# A nanobody against a stress-response A/B barrel protein

A surface rich in carboxylates and short of greasy side chains is hard to grip, because each polar group that a binder covers must be compensated for the water it loses. That was the problem at this largely helical site on a stress-response A/B barrel domain-containing protein from Clostridia. All structures and outcomes here were computed, and no affinity was measured.

Target: MTHHIIVKFLDTVSNKEELISQIDVLFSHATEIPGIQHVQTFSSCIDRANRYDLMIKMVFEPEILNVWDSSELHKKWKDDFGKYLAAKTIFDC

Starting nanobody: QVQLQESGGGLVQAGGSLRLSCAASGRTSSIYPMGWFRQAPGTEREFVAAINWENGRTYYADSVKGRFTISIDKAKNTVYLQMNSLKPEDTAVYYCAANTVSIGVGNYRYWGQGTQVTVSS

Numbering runs sequentially along each chain rather than by an antibody scheme. Every mutation was made in the binder, on the best design so far.

## Tyr59 and the loops around it

The first mutant was Y59R, in CDR2. Binder Tyr59 lay against target Glu17, Ile20, Ser21 and Asp24, and hydrogen-bonded to Asp24. Carrying Y59R, the binder was predicted to attach less firmly. No reliable pose emerged. Arginine might seem suited to an acidic helix, but its flexible chain probably could not replace a flat ring with a well-placed hydroxyl.

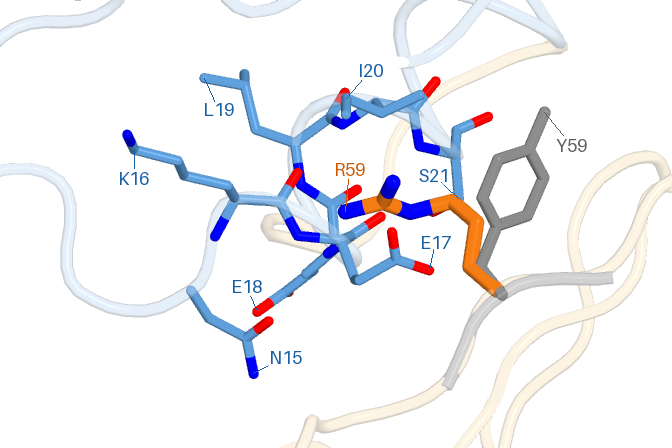
Y59R laid onto the earlier pose near target Glu17, Ile20 and Ser21, with the old side chain gray, the new one orange and target residues blue. Here and below, any dashes link polar atoms that lie close in one sampled model; the description keeps to bonds found in a majority of the models.

P33H+I103G changed Pro33 in CDR1, which rested on target Val25, and Ile103 in CDR3, which grazed target Asp80. Predicted affinity went down. The mutant could not be placed with confidence, and neither mutation could be singled out. Histidine may have crowded Val25, or glycine may have loosened the loop.

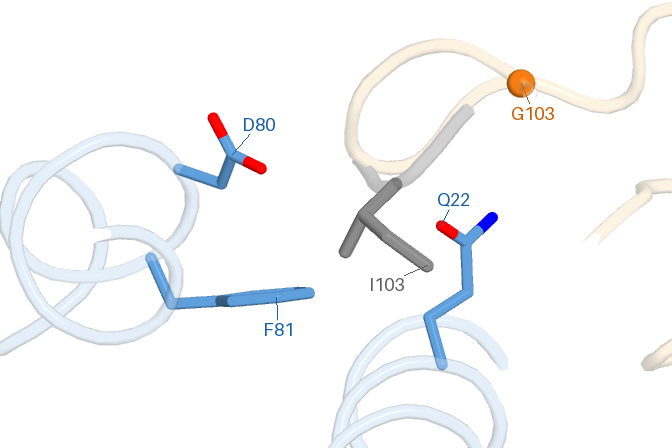
I103G laid onto the earlier pose near target Gln22, Asp80 and Phe81.

V105I enlarged a CDR3 residue that packed against target Leu19 and Tyr84. After V105I, the binder was expected to bind about as before, and valine stayed. Isoleucine kept that packing, reached target Glu18 and made a backbone hydrogen bond to Tyr84. The contacts did not explain why these additions brought no gain.

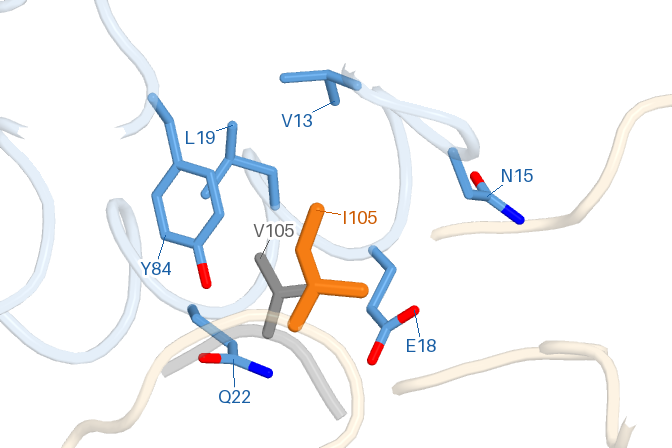
V105I beside target Glu18, Leu19 and Tyr84.

Y59R+G106P+N107S again took the tyrosine off the target helix. In CDR3, Gly106 had a backbone hydrogen bond to target Glu18, while Asn107 had no lasting contact. This mutant's modelled affinity was lower than that of the best design so far. Its pose was uncertain. Proline has no backbone NH to donate, but Y59R alone had already been unfavorable, so the CDR3 mutations could not be judged.

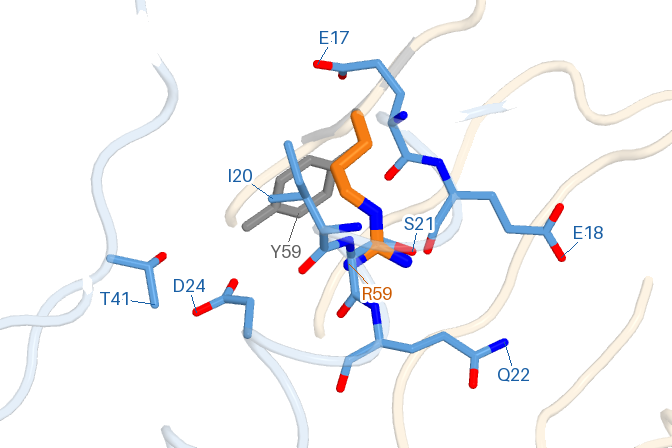
Y59R from the triple mutant, laid onto the earlier pose near target Glu17, Ser21 and Asp24.

P33K+Y59H+G104E replaced the proline on target Val25, the tyrosine by target Asp24, and a glycine that brushed target Gln22. With these mutations, the modelled complex seemed more loosely bound. No dependable pose was found. Histidine is aromatic but shorter than tyrosine and may have fallen short of Asp24, although either new charge could also have been responsible.

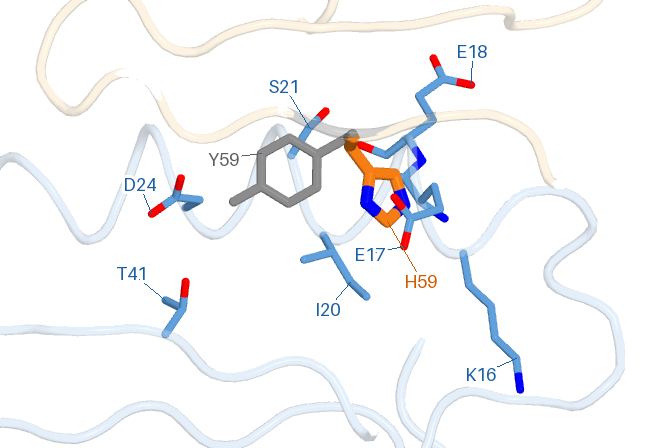
Y59H laid onto the earlier pose near target Glu17, Ile20, Ser21 and Asp24.

I103T put a smaller, polar residue where isoleucine just reached target Asp80. In the prediction, the mutant looked like a wash, and it was not kept. Threonine only skimmed target Gln22 and Asp80, suggesting that this position contributed little in the starting design.

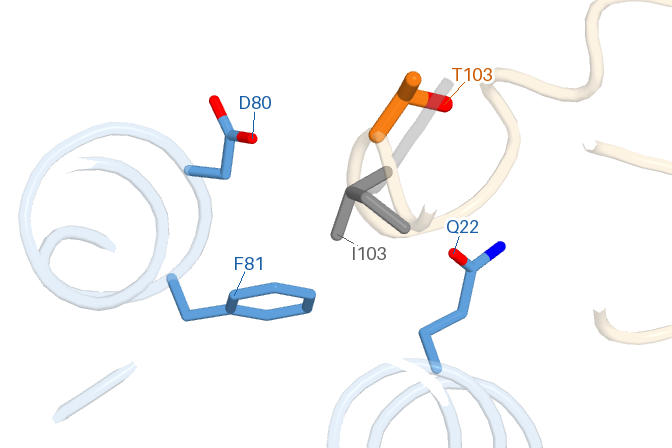
I103T near target Gln22, Asp80 and Phe81.

## CDR2 at target Asp24

N55Q+G106S lengthened Asn55, which hydrogen-bonded to target Asp24, and added a side chain at Gly106, whose backbone bonded to target Glu18. The binder carrying both was predicted to hold on less firmly. Its placement was unreliable. Glutamine's extra methylene may have pushed the amide out of register with Asp24, but the two mutations were not separated.

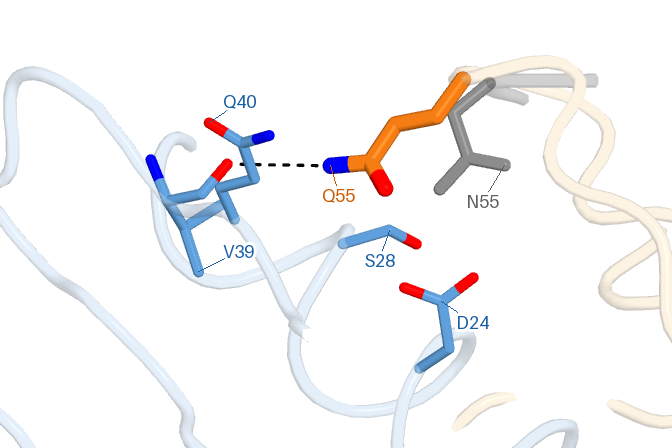
N55Q near target Asp24, Ser28 and Gln40.

Y59M exchanged the ring spanning target Glu17 to Asp24 for a flexible, nonpolar chain. Computed affinity dropped, leaving the starting design still in the lead. Again there was no trustworthy pose. Methionine offers bulk but cannot donate a hydrogen bond to Asp24. Together with the arginine result, this suggested that the site needed tyrosine's combination of shape and hydroxyl.

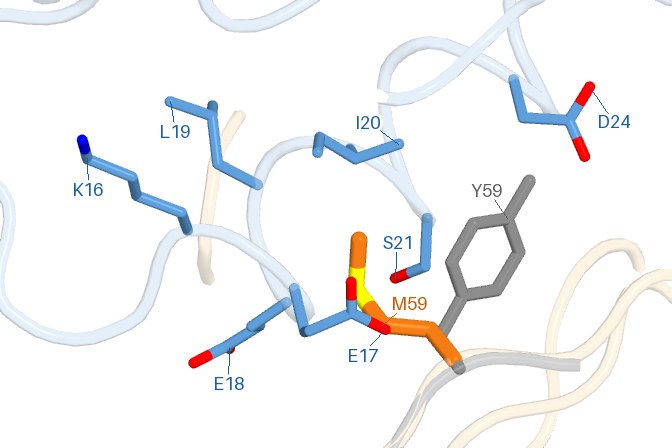
Y59M laid onto the earlier pose near target Glu17, Ile20, Ser21 and Asp24.

## The Val25 to His29 patch and the Thr41 strand

Y32D altered a CDR1 tyrosine that made only glancing contact with target Val25. After Y32D, the binder was predicted to bind more tightly, and this became the best design so far. Aspartate packed against Val25, so the shorter side chain may have let the loop settle closer. In the final model it also hydrogen-bonded to target His29, a plausible partner for a carboxylate.

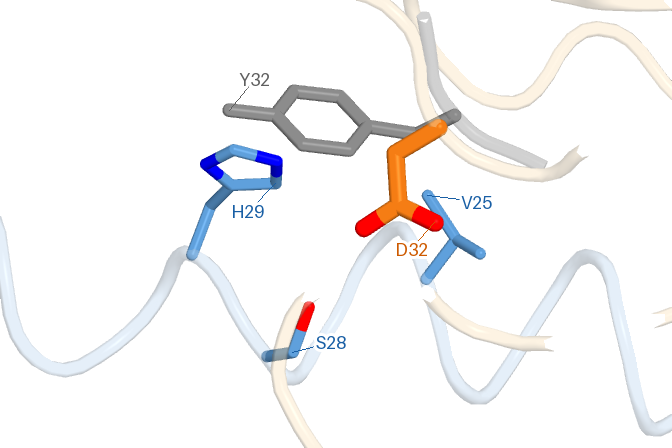
Y32D beside target Val25, Ser28 and His29.

R57K+V101Y+G106S spanned CDR2 and CDR3. Arg57 hydrogen-bonded to the backbone of target Thr41, Val101 grazed target Lys76, and Gly106 still had its backbone bond to target Glu18. The mutant's modelled affinity was higher than that of the Y32D design, and all three mutations were carried forward.

Lys57 kept the backbone bond and also bonded to the Thr41 side chain, while Tyr101 packed on target His29. Ser106 gave up Glu18 and lightly touched target Gln22, Asp80 and Phe81, and binder Asn52 stopped packing on Val25. The new ring contact was a plausible source of the gain, but no mutation was isolated. Serine at 106 was evidently acceptable here, which cast some suspicion on N55Q in the earlier pair.

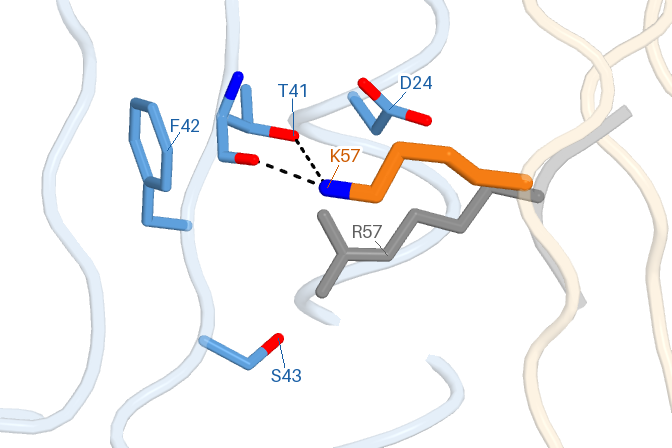
R57K beside target Asp24, Thr41 and Phe42.

E54L replaced a CDR2 glutamate that lay against target Ser28. With E54L, the predicted complex seemed more tightly bound, and the mutation was kept. Leucine packed on the same serine, and binder Ile103 gained packing on target Lys76. Leucine probably covered this spot without the cost of stripping water from a carboxylate or holding negative charge near an acidic surface.

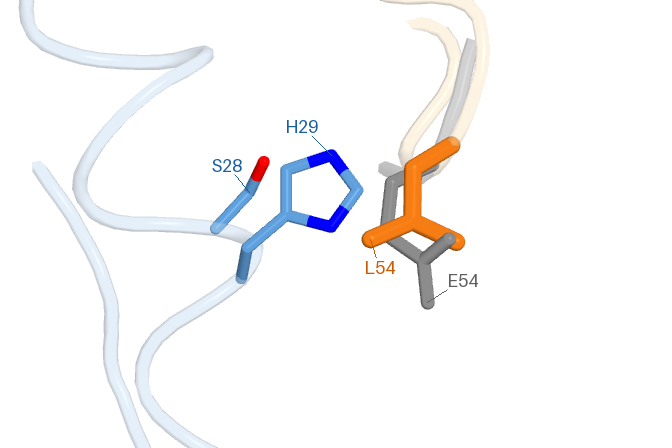
E54L beside target Ser28 and His29.

P33A+K57R+I103G trimmed the proline on target Val25, restored arginine where lysine bonded to target Thr41, and removed the isoleucine side chain from target Lys76. The computed result was essentially a tie, so none was adopted. Ala33 barely reached Val25 and Gly103 had no stable contact, while binder Leu54 picked up target His29. Arg57 made the same bonds as lysine, suggesting that either basic residue could serve, though opposing effects may have cancelled.

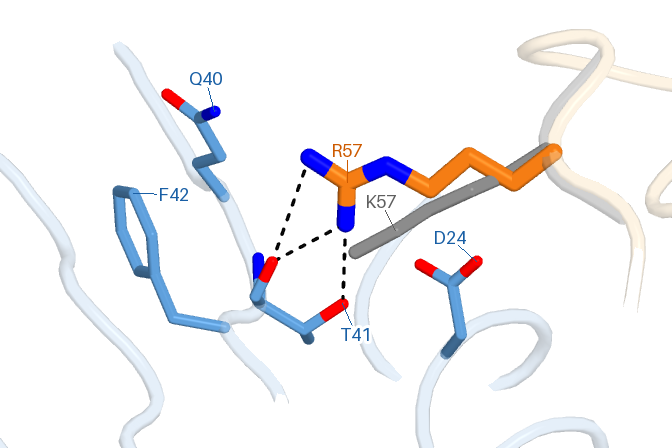
K57R beside target Asp24, Gln40 and Thr41.

## CDR3 near target Gln22, Lys76 and Asp80

V105H+N107G changed two CDR3 residues. Val105 by now only brushed target Gln22 and Asp80, having left Leu19 and Tyr84, and Asn107 had no persistent partner. Carrying this pair, the binder was predicted to attach more firmly, and it became the best design so far.

His105 merely grazed target Lys76, and binder Ile103 lost its packing there. However, the Gly107 backbone now hydrogen-bonded to Gln22, and binder Ser106 bonded to Asp80. Glycine's freedom may have let the loop turn toward these partners, though the credit belonged to the pair.

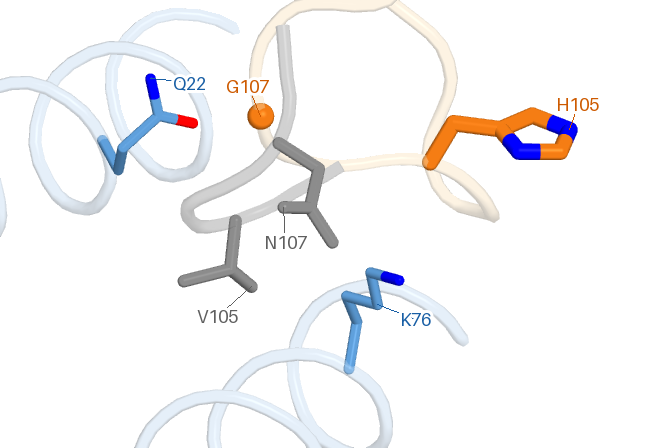
V105H+N107G near target Gln22 and Lys76, with the old binder laid onto the new pose.

P33A+S102G shortened the proline resting on target Val25 and a CDR3 serine with no regular contact. Predicted affinity fell, and the pair was dropped. Ala33 scarcely touched Val25, and Gly102 just reached target Lys76. Binder Asn52 lost its bond to the target Asp24 backbone, and Gly107 lost its bond to target Gln22. Thinner packing at position 33 may have unsettled the neighboring loops.

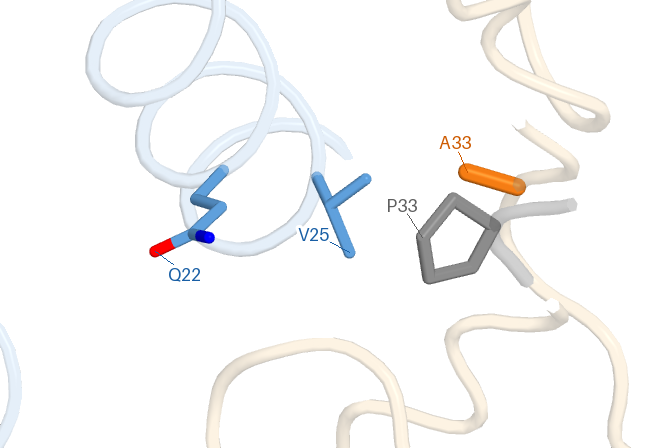
P33A beside target Gln22 and Val25.

S102G was then made alone, at the same uncontacted serine. After S102G, the binder was expected to bind much as before, so serine stayed. Gly102 made a backbone hydrogen bond to target Lys76 and binder Ser106 packed on target Phe81, perhaps offsetting the loss, once more, of Asn52's bond to the Asp24 backbone. This pointed to P33A as the cost in the preceding pair, but only in that setting, since alanine had been tolerated in the earlier triple mutant.

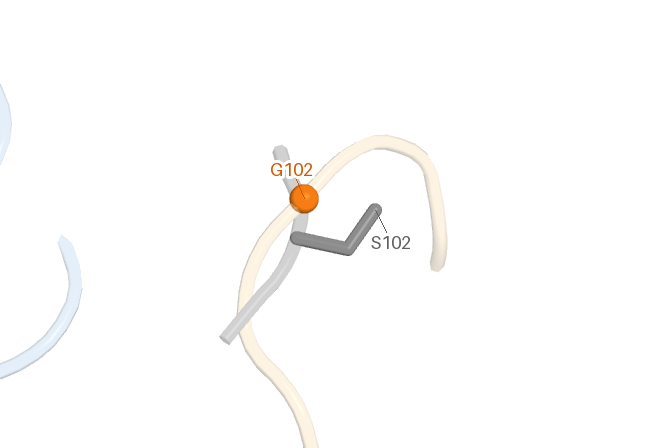
S102G, with no target residue close enough to be drawn.

## The base of CDR2 at target Ser21

A50W put the largest side chain in place of an alanine that barely met target Ser21. The mutant's modelled affinity was far lower than that of the best design so far, and it was discarded. Tryptophan did pack on Ser21, but hydrogen bonds vanished from binder Asn52 to the target Asp24 backbone, from Ser106 to target Asp80, and from Gly107 to target Gln22. The indole probably acted as a wedge, holding both loops away from their partners.

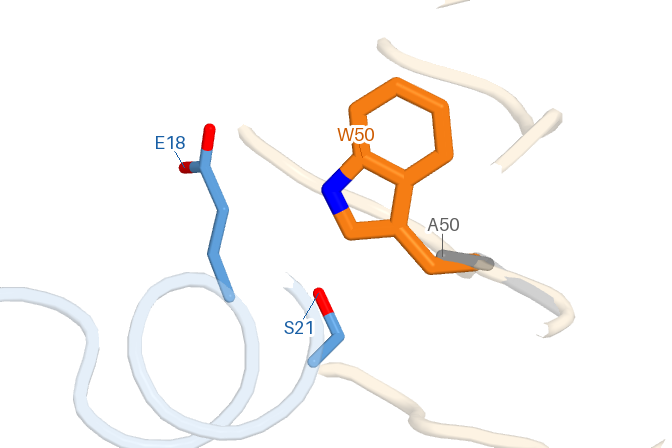
A50W beside target Glu18 and Ser21.

## The whole interface

The best design overall carried Y32D+E54L+R57K+V101Y+V105H+G106S+N107G. It had a confidently modelled interface and was predicted to bind far better than the start.

Final nanobody: QVQLQESGGGLVQAGGSLRLSCAASGRTSSIDPMGWFRQAPGTEREFVAAINWLNGKTYYADSVKGRFTISIDKAKNTVYLQMNSLKPEDTAVYYCAANTYSIGHSGYRYWGQGTQVTVSS

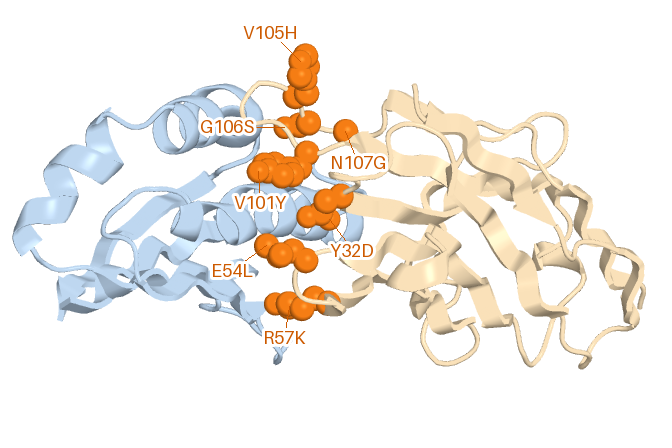
The final complex, with the target pale blue, the binder pale orange and the side chains that differ from the start shown as orange spheres.

The predictions favored keeping a ring and hydroxyl at binder Tyr59, with the short amides of Asn52 and Asn55 joining it around target Asp24. The binder's framework, never mutated, held the same helix: Phe37 and Phe47 packed on target Glu18, while the Tyr60 backbone and a Lys65 salt bridge engaged target Glu17. Lysine or arginine at binder position 57 reached target Thr41.

Along target Val25, Ser28 and His29, the models favored a short acidic residue at binder position 32 and a nonpolar leucine at 54, alongside Pro33 and Tyr101. In CDR3, small residues at 106 and 107 made hydrogen bonds to target Asp80 and Gln22, although their individual worth was never isolated.

The predictions argued against replacing Tyr59 and, most strongly, against tryptophan's bulk at binder position 50. They also advised caution in changing Pro33. An added contact was of little use when it cost the hydrogen bonds around it.